Shaping a nanobody for a Vibrio acetyltransferase

The starting design is a 120-residue nanobody that sits against helices, a strand and neighboring loops of its target, a GNAT family acetyltransferase from Vibrio. Every structure and every shift in binding described here is a computer prediction, with none observed experimentally.

Target sequence: MLIRTEAPADILFIKQLLSSIFSSSEEVSLVTTLRENGRRTLSLVACTDEGEKIGYIMFSPLIVNGEDSHWQVISLVCIDEQYRGQGLATQLVKEGLNSLIEFGYPGCVVADNSSFWQKLGFRHVTLDFSKKLQIFSFNEQPFPQGDLSFGDEFDGLALAQMR

Starting nanobody, numbered sequentially rather than by an antibody scheme: QVQLQESGGGLVQAGGSLRLSCAASGSIDDDFIMGWYRQAPGKQRELLASIFFGDATYYADSVKDRFTISRDNAKNTVYLQINSLKPEDTAVYYCNSRYFDDSSGPLDYWGQGTQVTVSS

Predicted starting complex, target first:
């Protein structure tokens, strides 16, 4: 499996992948508007040895008190249904996190309570699990305090999607 | 469970170098997040360097050009090369492993530390 940065030629295949995985168009719209608004920090595509596009991850900035915190949100991560159960989502997330670390970002946040993220080094922000926030600090800087927002592109979505 | 044991500390003259080792009793691999910290007397423990998945690294600004973290999974060992040592680098150096336990959640494992003393 090859993991690489998204290229413009991938956009159609990513749209097809997201449409096959998600029952609504909201995830395609999220990714599209993040690109158009210049709020795509990093996006990676997973490909088979035969060149088939089977996975995608996108990161976007976390906003705190109306300003870019430099912390990154996992906006969406997904693997083609036929390729699930092989640790590919884990590999895709690890590559994304490694890239953010190497570029000097302070940390990453995901809006999901599952133990999948805890096994990757994420932890809950608070003991109130109803908030579903988990964070991974890369440099031990504290998670920012204030009014948190993932951005207007997430309006109408409950949480970042993982499939 | 993982147990960590540091070695390689000692007395060294200013400008010198040491290589610290952190041996793990259990198998460690690229899924473990490993770090080096130090604590001087009367000061708080500080993070110096971390090594993440796929050998991505972080360094504190105070040591970025002098210290190098590396990993040898075949030997279950993490290293810290510490160069151009100054008397201010005198401290106990600790190895840390960040680990997830299905029952208890995220856990940190710490070694006992190795003393580095830099004479002027």
């Amino acid at each position: 499996m090859l993991i690489r940065t998204e290229a413009p030629a991938d956009i159609l295949f990513i749209k097809q992948l997201l449409s096959s995985i998600f029952s609504s168009s909201e995830e395609v719209s999220l990714v599209t508007t993040l690109r158009e608004n210049g709020r795509r920090t990093l996006s990676l595509v997973a490909c088979t040895d035969e060149g088939e596009k089977i996975g995608y991850i996108m990161f976007s900035p976390l906003i705190v008190n109306g300003e870019d915190s430099h912390w990154q949100v996992i906006s969406l991560v997904c693997i083609d249904e036929q390729y699930r159960g092989q640790g590919l989502a884990t590999q895709l997330v690890k590559e994304g996190l490694n890239s953010l670390i190497e570029f000097g970002y302070p940390g990453c946040v995901v809006a999901d309570n599952s133990s999948f993220w805890q096994k990757l080094g994420f932890r809950h922000v608070t003991l109130d699990f109803s908030k579903k926030l988990q964070i991974f600090s890369f440099n031990e800087q504290p998670f920012p305090q204030g009014d948190l927002s993932f951005g207007d592109e997430f309006d109408g979505l409950a949480l970042a999607q993982m499939r | 469970q993982v147990q960590l044991q540091e070695s390689g500390g000692g007395l060294v003259q200013a400008g010198g170098s040491l290589r610290l080792s952190c041996a793990a009793s259990g198998s460690i691999d690229d899924d473990f997040i490993m770090g080096w910290y130090r604590q001087a007397p009367g000061k708080q423990r500080e993070l110096l360097a971390s090594i993440f998945f796929g050998d991505a690294t972080y360094y504190a600004d105070s040591v970025k050009d002098r210290f190098t973290i590396s990993r040898d999974n075949a030997k279950n060992t993490v290293y810290l090369q510490i160069n151009s040592l100054k008397p201010e680098d005198t401290a106990v150096y600790y190895c840390n492993s960040r680990y997830f336990d299905d029952s208890s959640g995220p856990l940190d494992y710490w070694g006992q530390g190795t003393q580095v003393t830099v004479s002027s």

From the CDR2 loop, the binder's F52 rests on target I101, F136 and F138, while F53 lies against target K94, L120 and F136. Nearby, binder A56 meets target N98 and binder Y58 meets N139. CDR1 places I33 on target F136 and pairs D31 with target K94. In CDR3, R98, F100, D102 and P106 cover the target's stretch from S115 to R123. The framework joins in too, with Y37 and L47 reaching target E140.

Trial 1. F52W+G105W is a poorer predicted binder than the starting design, which remains the baseline. Binder F52 sits in a hydrophobic patch, whereas G105 has no stable contact. With two bulky tryptophans added, the nanobody cannot be placed reliably, and this pair does not reveal which change is responsible.

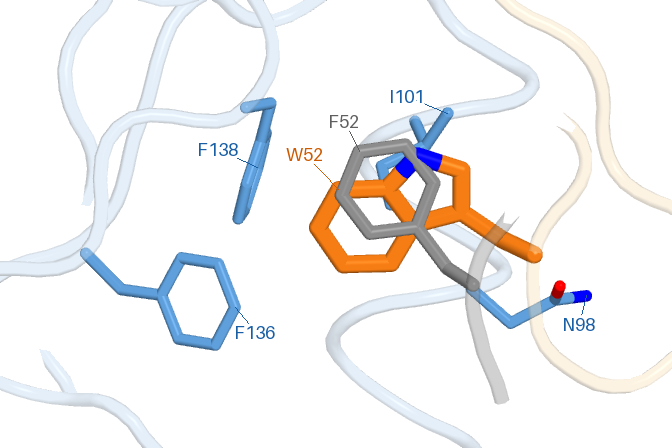
F52W among target N98, I101, F136 and F138, with the old side chain in gray, the new one in orange and target residues in blue. Each close-up shows one of several predicted models, with close polar atoms joined by dashes; the discussion ignores those that don't recur across predictions.

Trial 2. F53W+D55G leaves predicted binding about the same, so the baseline stays. The tryptophan keeps target K94 and F136, trades L120 for L97 and loses a backbone hydrogen bond to N98. Binder position 55 has no lasting contact either way. Some CDR3 contacts also come and go, so gains and losses may cancel.

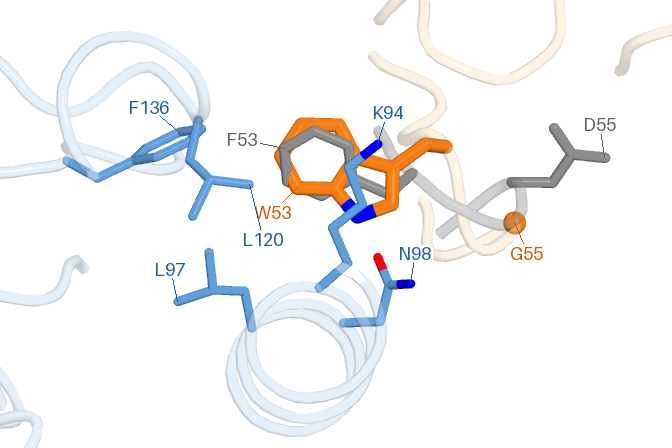
F53W+D55G, shown with target K94, L97, N98, L120 and F136.

Trial 3. For F52W alone, the predicted effect is negative. Phenylalanine fits against target I101, F136 and F138, but the tryptophan variant has no dependable placement. Both side chains are aromatic, so the likely problem is the size or shape of the larger ring system.

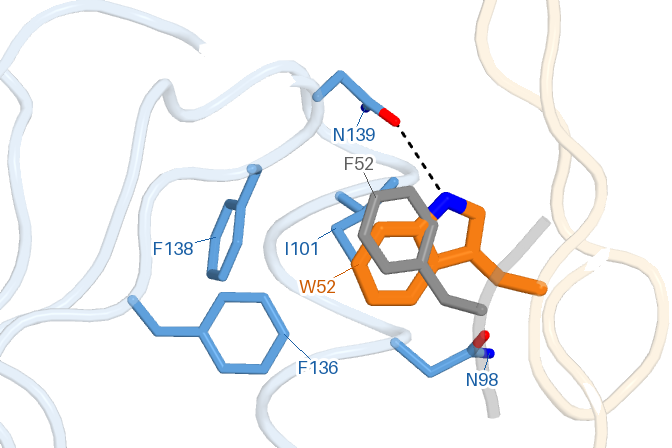
F52W beside target N98, I101, F136, F138 and N139.

Trial 4. A56S+Y99S is a better predicted binder and becomes the baseline. Where alanine simply leans on target N98, the hydroxyl-bearing S56 hydrogen bonds to N98 and E102. Binder position 99, without a stable contact as tyrosine, gains a backbone hydrogen bond to target R123. Small polar residues seem to suit both spots, though either change could account for the gain.

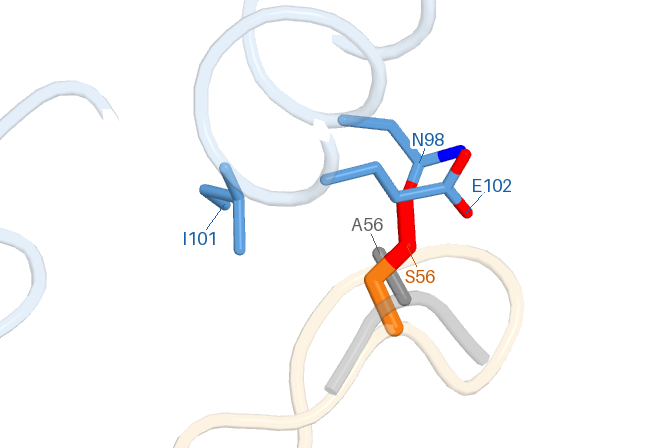
A56S next to target N98, I101 and E102.

Trial 5. F52L+F100S has a strongly negative predicted effect. The baseline uses one ring on target I101, F136 and F138 and the other on S115, Q118 and K119. Without them, no convincing complex emerges. Lost packing surface is a plausible cause, at one site or both.

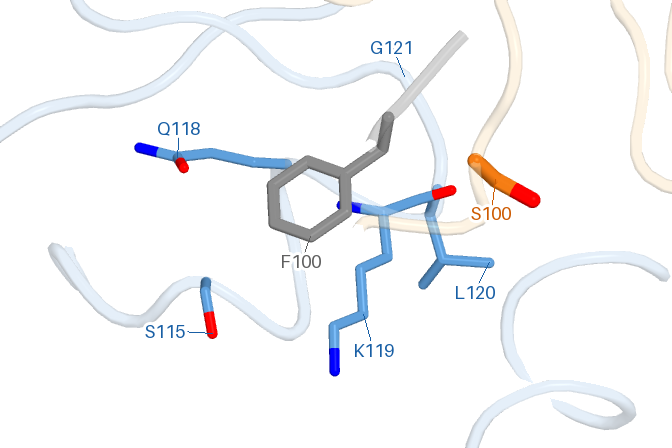
F100S laid onto the earlier design's pose, with target S115, Q118, K119, L120 and G121.

Trial 6. D31R+F100L makes a far poorer predicted binder. Arginine replaces the acid that forms a salt bridge with target K94, potentially bringing like charges together. Leucine stays hydrophobic but lacks the flat ring that lies on target S115, Q118 and K119. The variant's position is too uncertain to check either explanation.

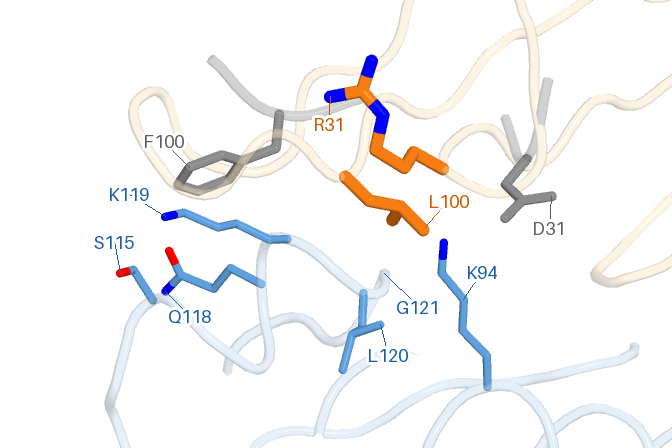
D31R+F100L overlaid on the earlier design's pose, near target K94, S115, Q118 and K119.

Trial 7. With F53W+S104E the predicted effect is positive, and both changes join the baseline. W53 keeps the phenylalanine's contacts with target K94, L97 and F136 and adds a backbone hydrogen bond to N98, while binder S56 loses its own bond to N98. Position 104 makes no consistent contact before or after. The broader ring may suit this surface, but F53W brought no gain in different company in trial 2, so the credit belongs to the pair.

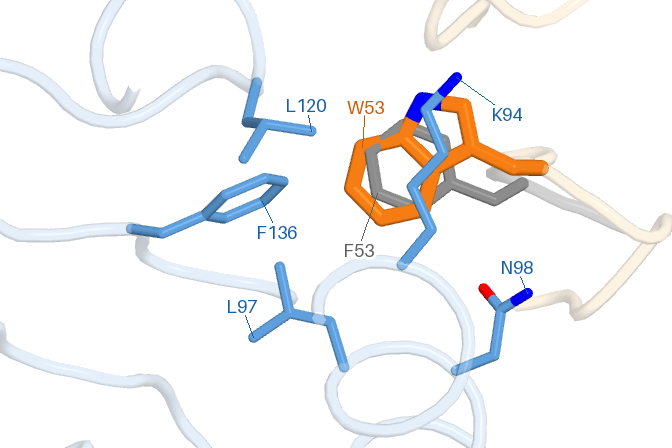
F53W with target K94, L97, N98, L120 and F136.

Trial 8. S103D+P106L is a much poorer predicted binder. Binder S103 has no regular partner, while P106 rests on target Q118 and R123. Proline restricts the backbone, so replacing it may disturb the shape of CDR3. The variant yields no trustworthy arrangement, and the added acid could also contribute.

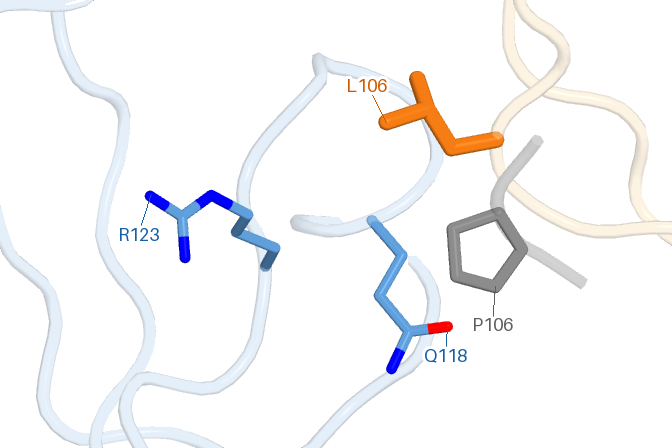
P106L alongside target Q118 and R123.

Trial 9. F52W, now on the updated baseline, has a large negative predicted effect. F52 contacts target I101 and F136 here, and tryptophan again leaves the complex unresolved. The changes gathered nearby in CDR2 apparently do not make room for it.

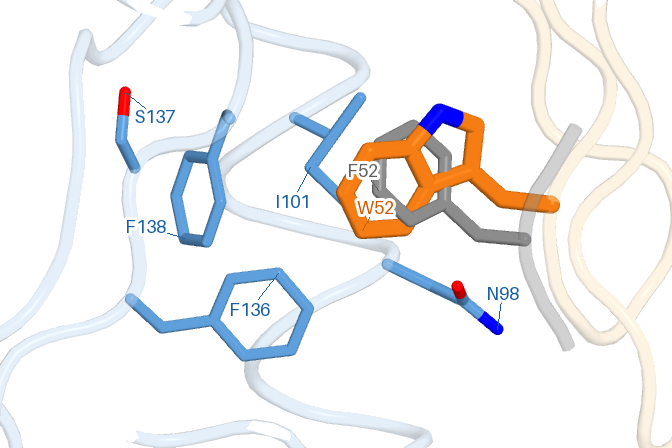
F52W amid target N98, I101, F136, S137 and F138.

Trial 10. The predicted effect of S56D+S99R is strongly negative. The baseline's serines hydrogen bond to target E102 and R123, respectively. The replacements would set an acid beside an acid and an arginine beside an arginine. Repulsion is a reasonable guess, although there is no reliable structure to confirm it.

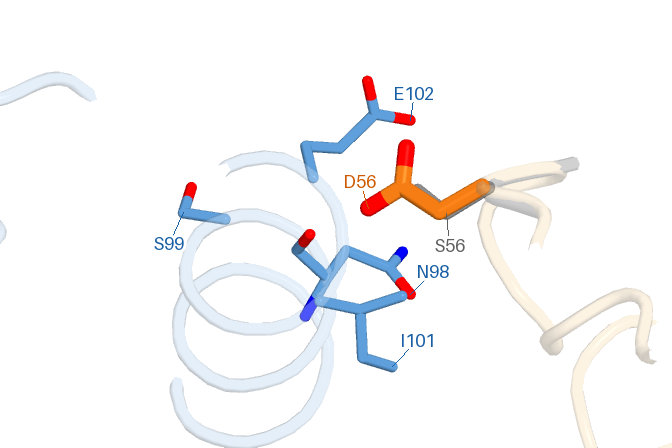
S56D placed on the earlier design's pose, with the target's N98, S99, I101 and E102.

Trial 11. R98K+S99F gives a poorer predicted binder. Binder R98 lies against target G121 and R123, despite the latter's like charge, and hydrogen bonds to the G121 backbone. Lysine only grazes target E140. Meanwhile F99 loses the backbone bond to target R123, and binder F100 slips off S115. Together, the changes appear to loosen CDR3 even though its charge is preserved.

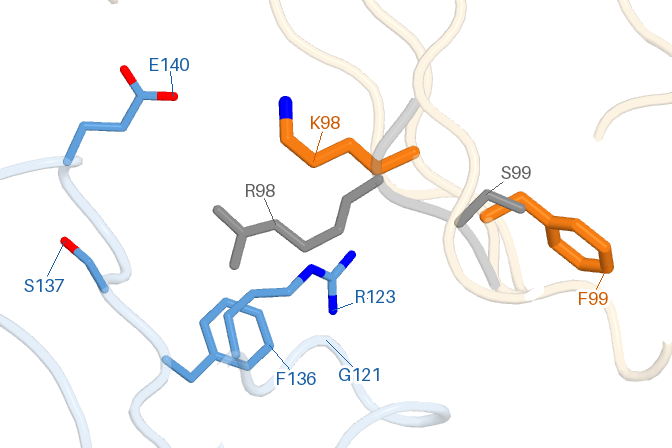
R98K+S99F with target G121, R123, F136, S137 and E140.

Trial 12. D31G+D102K is roughly neutral for predicted binding and is not kept. In the starting design these acids form salt bridges with target K94 and K119, but in this baseline they only brush those lysines. Neither replacement holds a contact, which suggests there is little to lose.

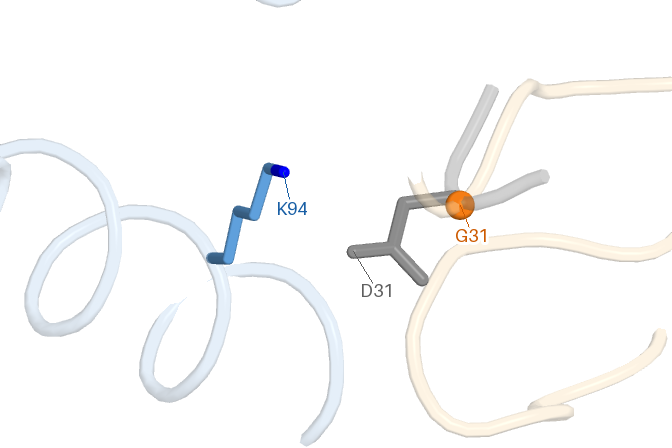
D31G near target K94.

Trial 13. D31W+D108Y is a far poorer predicted binder. The two aspartates make only glancing contact with target K94 and R123, yet with aromatic replacements the nanobody finds no clear seat. Those faint contacts do not explain so large a drop.

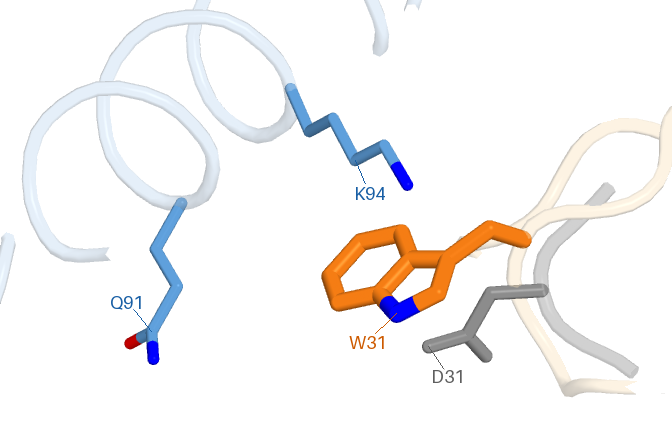
D31W beside target Q91 and K94.

Trial 14. For W53L+S56R, the predicted effect is large and negative. Leucine offers less surface than the tryptophan spanning target K94, L97 and F136. Arginine could in principle pair with target E102, but may be too long for the space serine occupies. With no credible model of the complex, the two effects cannot be separated.

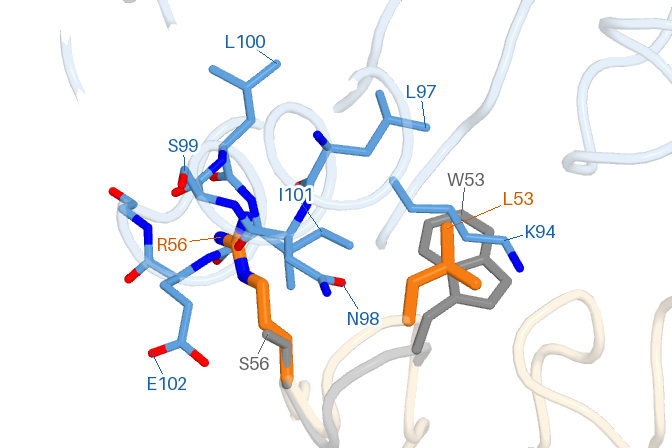
W53L+S56R superimposed on the earlier design's pose, with target residues including K94, L97, N98, I101 and E102.

Trial 15. S56A makes no real difference to predicted binding, and the baseline keeps serine. Alanine still touches target N98 but gives up the hydrogen bond to E102, so that bond seems dispensable here. This hints that Y99S mattered more in trial 4, although the surrounding design has since changed.

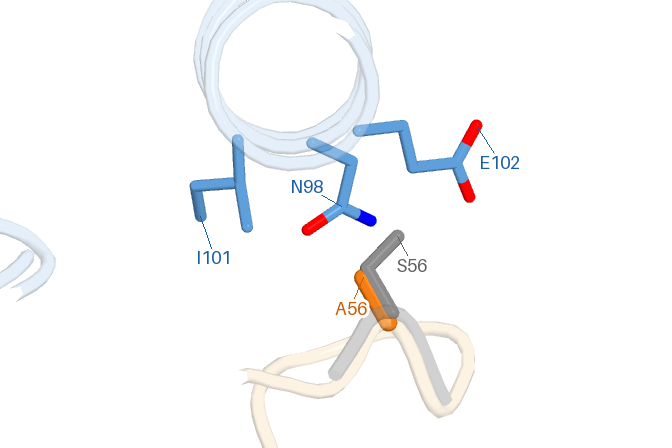
S56A with target N98, I101 and E102.

Trial 16. Y58V produces a better predicted binder and is carried forward. Valine keeps the tyrosine's contact with target N139, and the neighboring binder residue Y59 gains a backbone hydrogen bond to that same asparagine. The smaller, beta-branched side chain may let this stretch of the nanobody settle closer to the target loop.

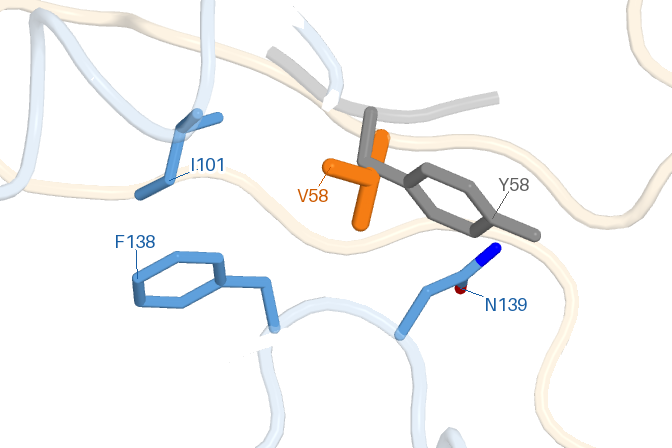
Y58V next to target I101, F138 and N139.

Trial 17. F52W+P106L has a strongly negative predicted effect. The baseline's F52 nestles against target I101, F136 and F138, and its P106 against R123, while the variant has no well-defined binding position. F52W is already harmful alone, so this says little about the proline.

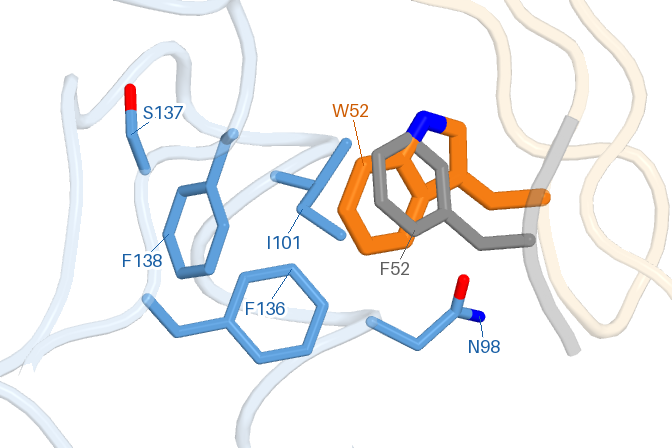
F52W, shown with target N98, I101, F136, S137 and F138.

Trial 18. W53E+S99D is a much poorer predicted binder. W53 covers target K94, L97, L120 and F136, and binder S99 makes its backbone bond to R123. Acids might seem natural partners for K94 and R123, but no reliable complex forms. One likely cost is putting a charged glutamate on a largely hydrophobic surface, though S99D may share the blame.

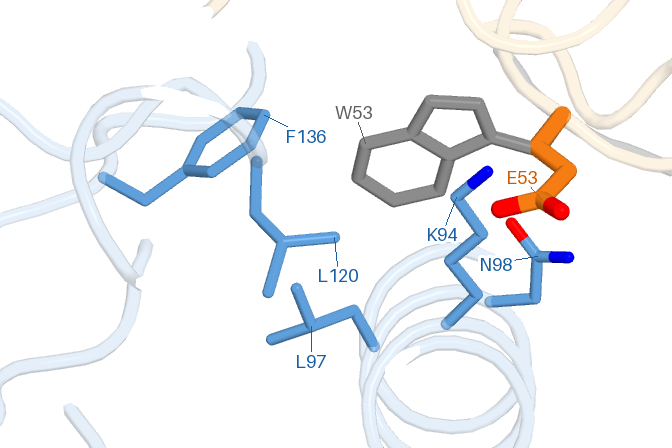
W53E mapped onto the earlier design's pose, with target K94, L97, N98, L120 and F136.

The best design overall is the one from trial 16, carrying F53W+A56S+Y58V+Y99S+S104E. It is a far better predicted binder than the start, with moderate confidence in its modelled interface.

Final sequence: QVQLQESGGGLVQAGGSLRLSCAASGSIDDDFIMGWYRQAPGKQRELLASIFWGDSTVYADSVKDRFTISRDNAKNTVYLQINSLKPEDTAVYYCNSRSFDDSEGPLDYWGQGTQVTVSS

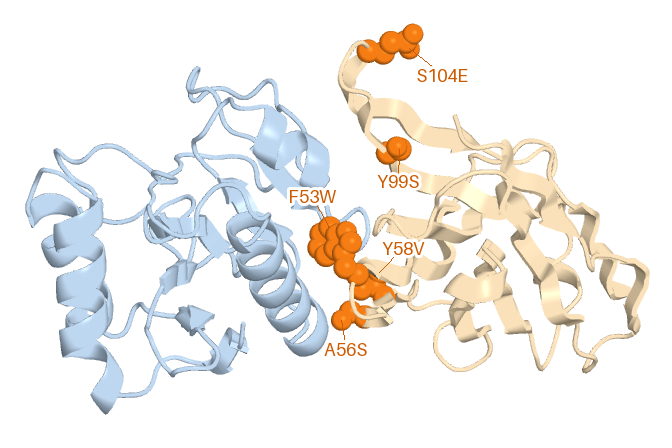
The whole final complex, with the target in pale blue, the binder in pale orange and side chains that differ from the start as orange spheres.

What does this target want from a binder? The predictions favor an aromatic core over target L97, I101, L120, F136 and F138. At binder position 52 that means phenylalanine, since tryptophan does worse both alone and in pairs. Position 53 accommodates phenylalanine or tryptophan, with tryptophan in the best design, while pairs that put leucine or glutamate there fare badly.

Around that core, the predictions favor compact side chains and backbone hydrogen bonds. Valine at binder position 58, beside target N139, is the one improvement traced to a single change. Position 56 takes serine or alanine about equally well, and serine at 99 accompanies a backbone bond to target R123. The best design also keeps R98, F100 and P106 along the target's S115 to R123 stretch, though these were only ever changed in pairs. Binder I33, Y37 and L47 retain their contacts but are untested.

The predictions argue against enlarging binder F52 and, with the caution that paired changes require, against removing the ring at 100, placing charges at 56 or 99, or adding bulk at 31. The acids at 31 and 102 can be replaced together at little predicted cost, which suggests that a close fit matters more on this surface than those charge pairs do.